Scientist: The target is bacterial phosphoglycolate phosphatase.

Target sequence: MKAFIFDLDGTLLNTLEDIGQACNAVLAAHGYPTHPLAAYRRMVGNGFGRLVRSALPPAALQALTPEALTTLVDEARAWYGRHMHERTYPYDGMPEALTELARHGLTLAVLSNKPDDFTRTLISRYFPQIPFAEVRGGRSGTPLKPDPAGPRAILAALGLEAGQCFYVGDSDVDMLTARNTGMVSVGVAWGFRGLEEVRAAGARHLVDTPAQLPELVLMS

Starting minibinder: QPDDELPEPERARRYKLKQRRWRRRQRKLYQIELRRAGDPGSPEGARALEALAILDEDDANDPPDPDLDAALEASFTEADRAFERQ

Co-folded model of the target and the binder:
């Protein structure tokens, strides 16, 4: 194994509060019901478009034009862009695990459905000490996870084969992404979803703490 | 999980505490990495110095709060104190 590729939301960073507040601010501004922040645990990870669709009442979703939906999504993205690090923080042990992996010569990369500019900004802010070889968020013209296009672009840039890479995430989308690409999936317990989801989605490895990530390589 | 259910003023304060705890722990980690690099001009040393500068700026933009400072000190375990002694 030569590399670790990480999801951002629910894996590297706890971004739940900042994402949920952005969505709730837009819902409230347009007279729609808001949600408890815990409800967003199941809505995050598929991009802002799907986040807003999941958070809207079914009747509102049916009544809104595609243009009106795009406006709500753009507003949520813009609100998030102004507030995205106010209540965001790394998971305990995650910076230490990344530092140890880098020290042992592992290639590190990030792959997120979050917009590319926000992904890069958050990684630079919270992990400035980590020499990520690739940091990739959602880009216009490229399908989001679980489509293999993004992961394949990272593998090509790194000059690596999928089977040489662990893909680390907290959701069924991440496990399916690894399967679609041929990477070795690692499901994490500390994120938004939990071990039962990633186990049911067929995670090849299950880890309870970030400290166990170096163990996958150093002990095998 | 319990933090997701707290009332807004209390939730905001808990997140400020988590961020202060995280920055303090990260400062120690970066100081350790800077010492290990030996040469601050090396790529590893330069990244550690840049990371420390980012934390210093974040701390300067976080107004003093004696109650948060007391809560942070009270939250430290023996393992946390041992880590900080490195």
């Amino acid at each position: 194994m030569k590399a670790f590729i990480f999801d951002l939301d629910g894996t590297l960073l706890n971004t739940l509060e900042d994402i949920g507040q952005a969505c709730n601010a837009v819902l409230a501004a347009h007279g729609y019901p808001t949600h408890p922040l815990a409800a967003y645990r199941r809505m995050v990870g598929n991009g802002f478009g799907r986040l807003v669709r999941s958070a809207l009442p079914p009747a509102a979703l049916q009544a809104l034009t595609p243009e009106a939906l795009t406006t709500l999504v753009d507003e949520a993205r813009a609100w998030y862009g102004r507030h995205m690090h106010e209540r965001t923080y790394p998971y305990d042990g995650m910076p230490e695990a990344l530092t140890e992996l880098a020290r042992h010569g592992l290639t590190l990369a990030v792959l997120s459905n979050k917009p590319d500019d926000f992904t890069r900004t958050l990684i630079s802010r919270y992990f400035p000490q980590i020499p990520f070889a690739e940091v990739r968020g959602g880009r216009s013209g490229t399908p989001l996870k679980p489509d293999p296009a993004g992961p394949r672009a990272i593998l090509a840039a790194l000059g690596l084969e999928a089977g040489q890479c662990f893909y680390v995430g907290d959701s069924d989308v991440d496990m399916l992404t690894a399967r679609n690409t041929g990477m070795v999936s690692v499901g994490v317990a500390w994120g938004f979803r939990g071990l039962e989801e990633v186990r049911a989605a067929g995670a090849r490895h299950l880890v309870d703490t970030p400290a166990q990530l170096p163990e996958l390589v150093l002990m095998s | 999980q319990p933090d997701d259910e707290l009332p807004e003023p209390e939730r905001a304060r808990r997140y400020k505490l988590k961020q202060r705890r995280w920055r303090r722990r990260q400062r120690k980690l970066y100081q350790i990495e800077l010492r290990r690099a030996g040469d601050p001009g090396s790529p590893e040393g330069a990244r550690a110095l840049e990371a420390l500068a980012i934390l210093d700026e974040d701390d300067a933009n976080d107004p003093p709060d004696p109650d948060l400072d007391a809560a942070l000190e009270a939250s430290f375990t023996e393992a946390d104190r041992a880590f900080e002694r490195q």

All structures and binding effects here are computed predictions, not experimental measurements.

Does R36D strengthen or weaken the complex?

Colleague: It greatly weakens the predicted complex. In the binder's first helix, R36 lies against target R103 despite their like charges. Aspartate looks complementary, but the variant has no reliable pose, so the contacts leave the loss unexplained. The starting design remains the baseline until something beats it.

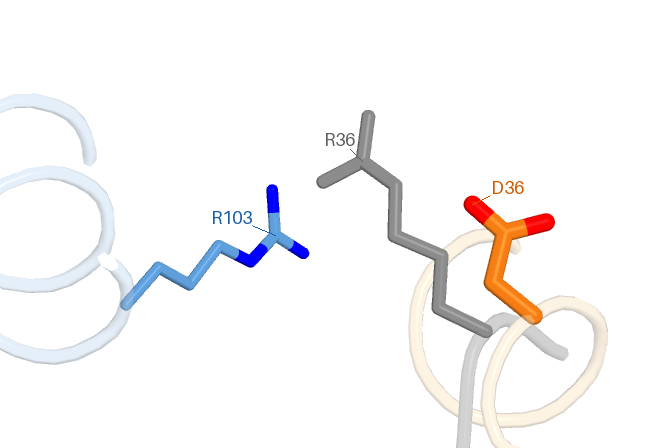
R36D beside target R103, with the old side chain gray, the new one orange and the target blue. Each close-up shows one of several predicted models, with close polar atoms joined by dashes; only those that persist from model to model count as bonds in the text.

Scientist: Give me a call on L29Y: keep, cut, or indifferent?

Colleague: Cut; predicted binding is far worse. L29, on the binder's first helix, rests against target P95 and E96. With tyrosine the placement becomes uncertain, perhaps because the ring is too large to fit against that target helix.

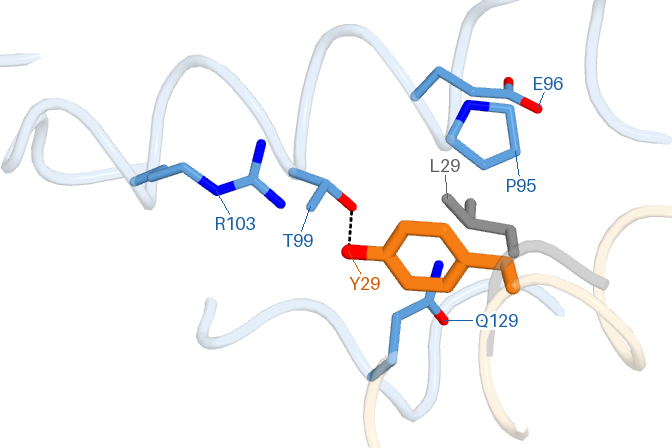
L29Y with target P95, E96, T99, R103 and Q129.

Scientist: Choose one label for R25E: beneficial, detrimental, or neutral.

Colleague: Strongly detrimental, as modelled. Binder R25, also in the first helix, forms a salt bridge with target E96. Glutamate yields no dependable bound structure, plausibly because attraction turns into repulsion.

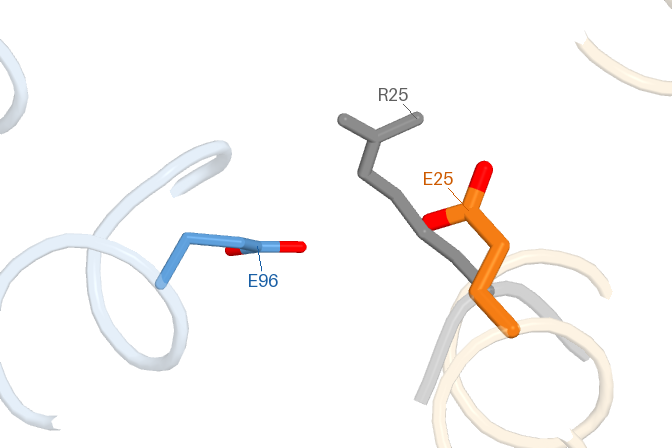
R25E beside target E96.

Scientist: Is the complex stronger or weaker with Y15E?

Colleague: Much weaker, by prediction. Early in the first helix, binder Y15 sits against target E17, R87 and Y89. The variant cannot be placed reliably. Glutamate probably gives up useful nonpolar surface while bringing negative charge near target E17.

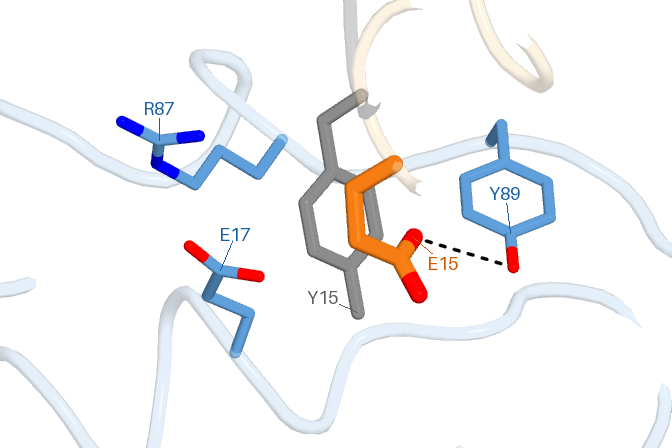
Y15E with target E17, R87 and Y89.

Scientist: And Y15G: keep, cut, or indifferent?

Colleague: Cut; expected binding falls sharply, and the pose is uncertain. Glycine offers no side chain to target E17, R87 or Y89, and may loosen the binder's helix. This position can evidently suffer without any added charge.

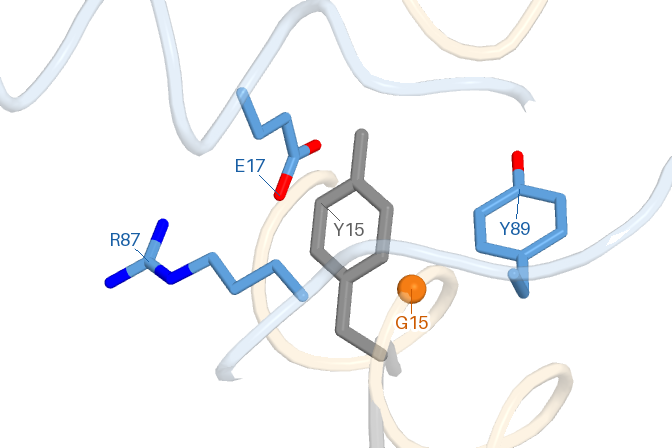
Y15G with target E17, R87 and Y89.

Scientist: Which label fits K18A?

Colleague: Detrimental, with a large predicted loss. Binder K18, a helical turn further along, leans on target Y89. Alanine leaves the docking unresolved, which suggests that lysine's long hydrocarbon stem matters for reaching that ring.

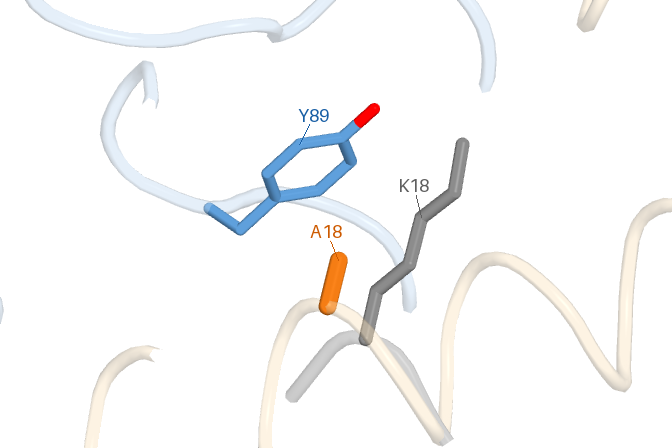
K18A beside target Y89.

Scientist: Does Q26D strengthen or weaken the complex?

Colleague: It weakens the modelled complex severely. Binder Q26, midway along the first helix, touches target P95. No trustworthy pose emerges for aspartate, which is shorter and may be poorly tolerated as a charge near target P95 and E96.

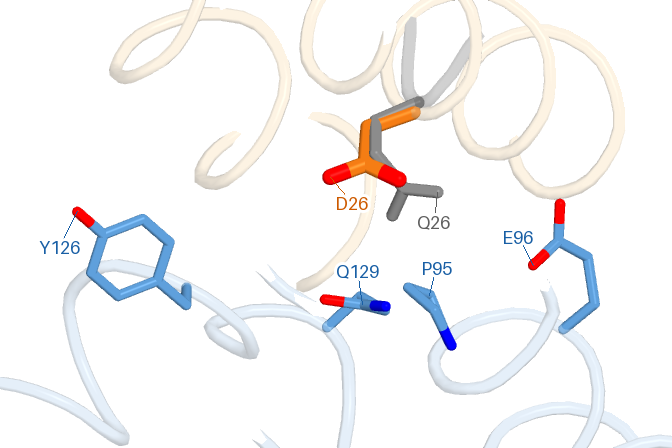
Q26D laid onto the baseline's pose, with target P95, E96, Y126 and Q129.

Scientist: What is your call on R25N?

Colleague: Cut; predicted binding worsens, though less than with glutamate. Asparagine cannot preserve the salt bridge to target E96, and the placement is again doubtful. Together, the two variants suggest that losing the positive charge hurts and reversing it hurts more.

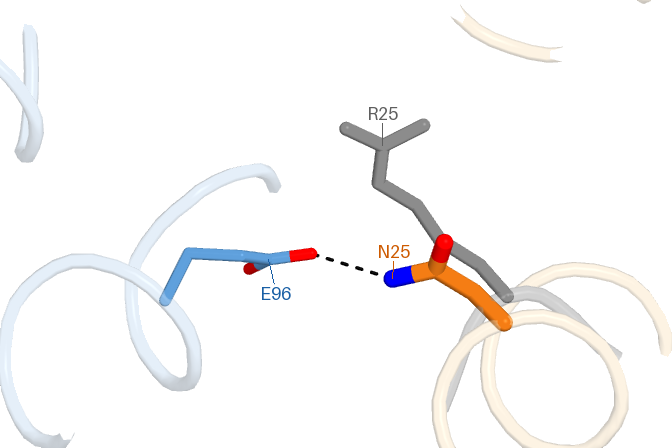
R25N beside target E96.

Scientist: Is D58E beneficial, detrimental, or neutral?

Colleague: Highly detrimental in the prediction. D58, in the binder's second helix, makes a salt bridge with target R125. Glutamate retains the charge, yet no convincing complex results. Its extra length may spoil the geometry, but the contacts don't explain so large a drop.

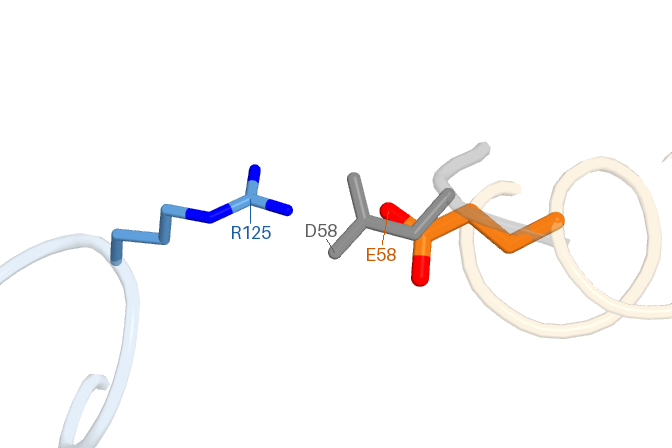
D58E beside target R125.

Scientist: Does D4Y make the complex stronger or weaker?

Colleague: Neither; predicted binding is about level, so D4 stays. This binder loop residue touches target L16 and A38 and forms a salt bridge with R41. Tyrosine hydrogen-bonds to R41 instead and extends the packing to target L37 and R41, possibly an even trade.

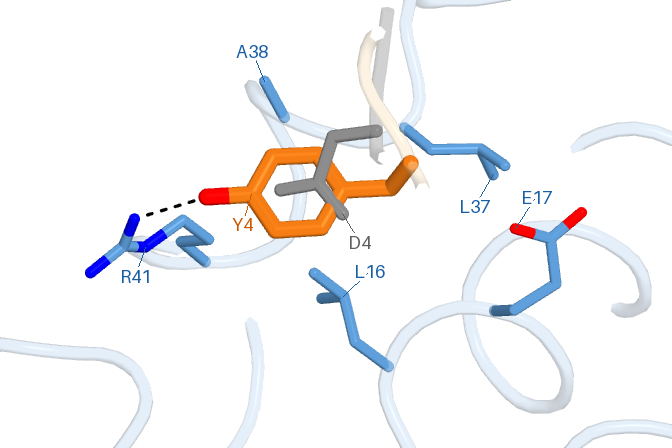
D4Y with target L16, E17, L37, A38 and R41.

Scientist: Keep, cut, or indifferent on A51G?

Colleague: Cut; computed binding declines. Binder A51, in the second helix, sets its methyl group against target P128. With glycine the pose is unclear, and either lost packing or a more flexible helix could be responsible.

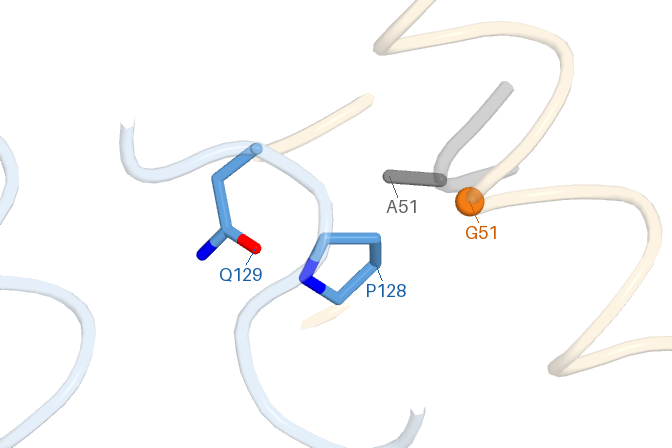
A51G with target P128 and Q129.

Scientist: Choose a label for W22Y.

Colleague: Beneficial, with a large predicted gain, so it joins the baseline. In the first helix, binder W22 contacts target P90 and Y126. Tyrosine retains both and adds target Y89, while binder R21 now meets target D92. The smaller ring may let the helix settle better against this target loop.

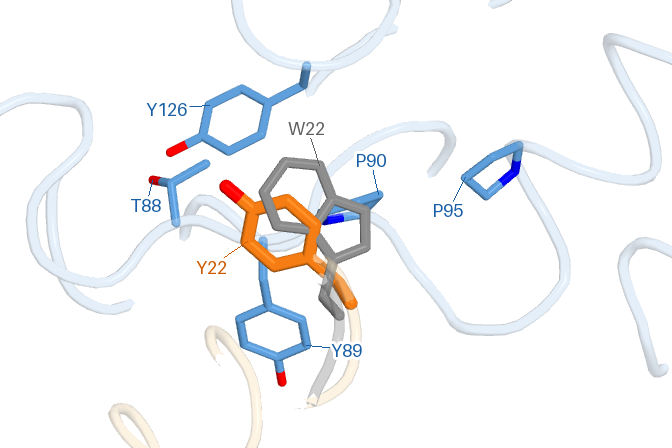
W22Y with target T88, Y89, P90, P95 and Y126.

Scientist: On that baseline, does Y15I strengthen or weaken the complex?

Colleague: It strengthens the predicted complex and is carried forward. Isoleucine still touches target E17 and R87 but gives up Y89, so the contacts alone don't explain the gain. Given the glutamate and glycine results, I infer that the position favors nonpolar bulk without needing a ring.

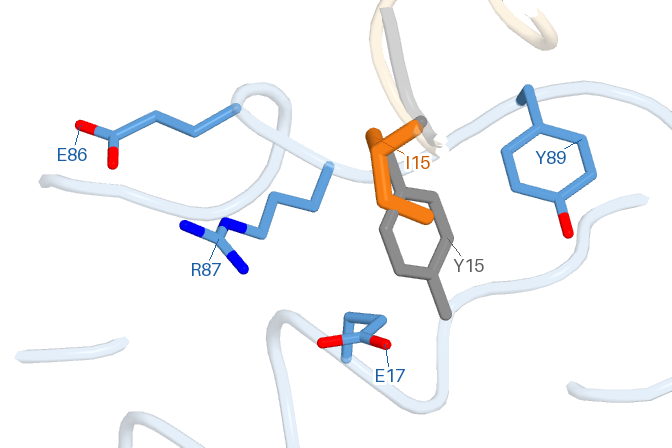
Y15I with target E17, E86, R87 and Y89.

Scientist: Give me a call on D4E, added to W22Y/Y15I.

Colleague: Indifferent; expected binding is essentially flat, and D4 remains. Both acids lie against target L16, L37 and A38 and form a salt bridge with R41. Glutamate adds some packing against R41, without evident benefit.

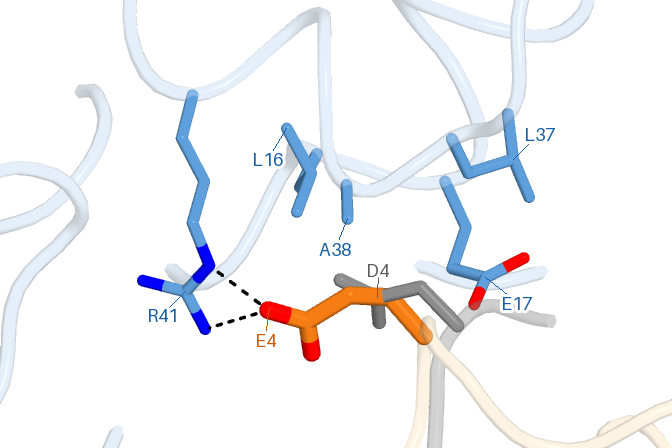
D4E with target L16, E17, L37, A38 and R41.

Scientist: How would you label Y22L?

Colleague: Detrimental; modelled binding drops steeply, so Y22 stays. The binder's tyrosine nestles against target Y89, P90 and Y126, whereas leucine gives no credible docking. This patch of rings seems to favor a flat aromatic partner over a branched aliphatic one.

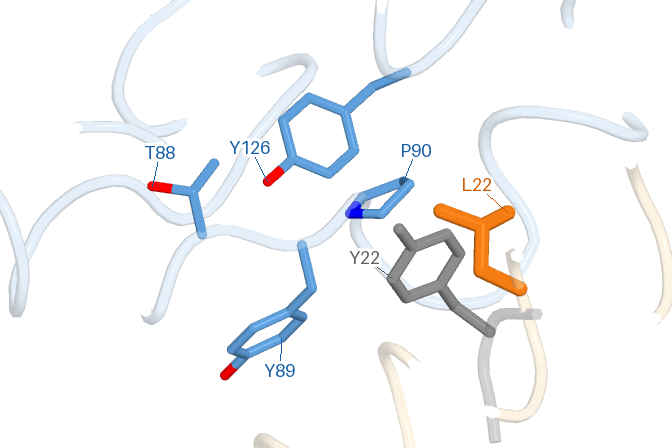
Y22L with target T88, Y89, P90 and Y126.

Scientist: Is the complex stronger or weaker with E8Q?

Colleague: Weaker, as predicted, so the baseline stands. Binder loop residue E8 forms a salt bridge with target R87, while glutamine only grazes target Q21. Binder R11 also ends its close approach to the like-charged target R87, but that apparently fails to repay the lost bridge.

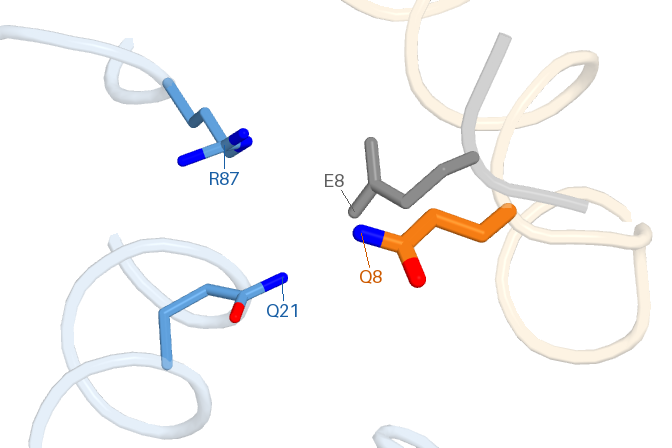
E8Q with target Q21 and R87.

Scientist: R11N: keep, cut, or indifferent?

Colleague: Cut; predicted binding worsens. Near the start of the first helix, binder R11 contacts target L37 and E17, forming a salt bridge with the latter. Asparagine manages only a hydrogen bond to E17. Binder R14 takes over the bridge, while binder R47 loses touch with target P131. The substitute bridge seems insufficient to replace R11's reach and packing.

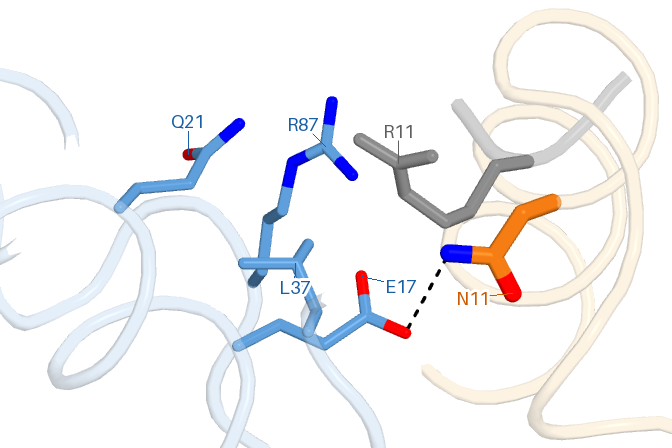
R11N with target E17, Q21, L37 and R87.

Scientist: Is E33L beneficial, detrimental, or neutral?

Colleague: Beneficial in the prediction, and it enters the baseline. Late in the first helix, binder E33 touches target T99 and forms a salt bridge with R103. Leucine drops the bridge and lies against target T99 and Q129, while binder R47 loses its hydrogen bond to the Q129 backbone. Nonpolar packing here may outweigh those polar links, for which water competes.

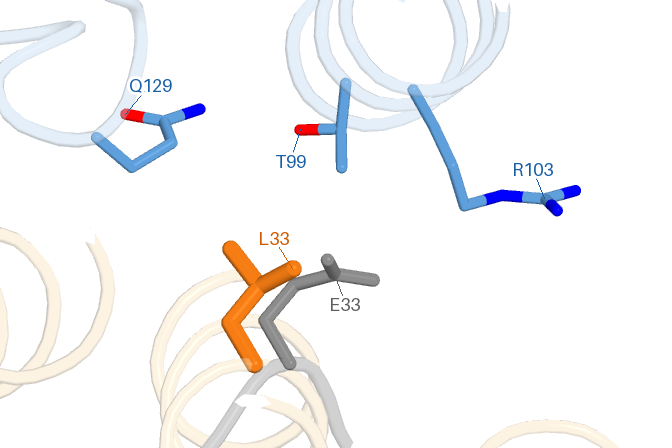
E33L with target T99, R103 and Q129.

Scientist: Which variant ranks best overall?

Colleague: Y15I/W22Y/E33L, which has a confidently modelled interface and is predicted to bind far better than the start.

Its sequence: QPDDELPEPERARRIKLKQRRYRRRQRKLYQILLRRAGDPGSPEGARALEALAILDEDDANDPPDPDLDAALEASFTEADRAFERQ

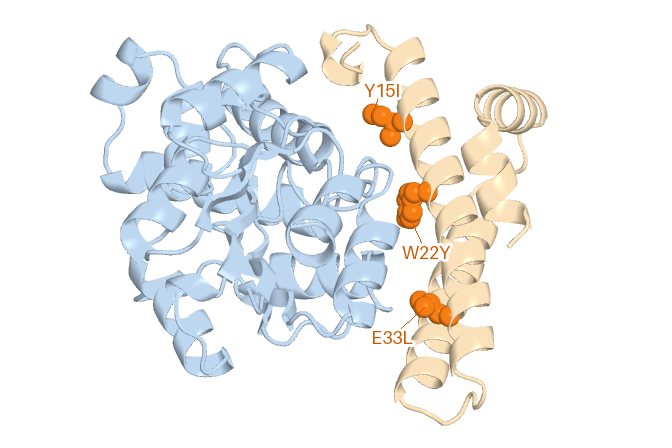
The whole final complex, with the target pale blue, the binder pale orange and the Y15I/W22Y/E33L side chains as orange spheres.

Scientist: What does this target want from a binder?

Colleague: The predictions favor a first helix with closely fitted, largely nonpolar packing. Binder position 22 prefers an aromatic ring against target Y89, P90 and Y126, with tyrosine the best of those tried. Isoleucine suits position 15 beside target E17 and R87, and leucines suit 29 and 33 along the target helix bearing P95 and T99. Binder K18 and Q26 are worth retaining, as is A51 in the second helix.

Around that packing, they favor complementary charges: binder E8 with target R87, binder R11 with target E17, binder R25 with target E96, and binder D58 with target R125. Binder position 4 is more tolerant, accepting either acid or tyrosine.

In the binder, they disfavor glycine at 15 or 51, alanine at 18, leucine at 22, tyrosine at 29, neutral amides at 8, 11 or 25, and the acids tried at 15, 25 and 26. Charge matching alone is a poor guide: R36D and D58E both sharply reduce predicted binding, while E33L improves it despite giving up a salt bridge.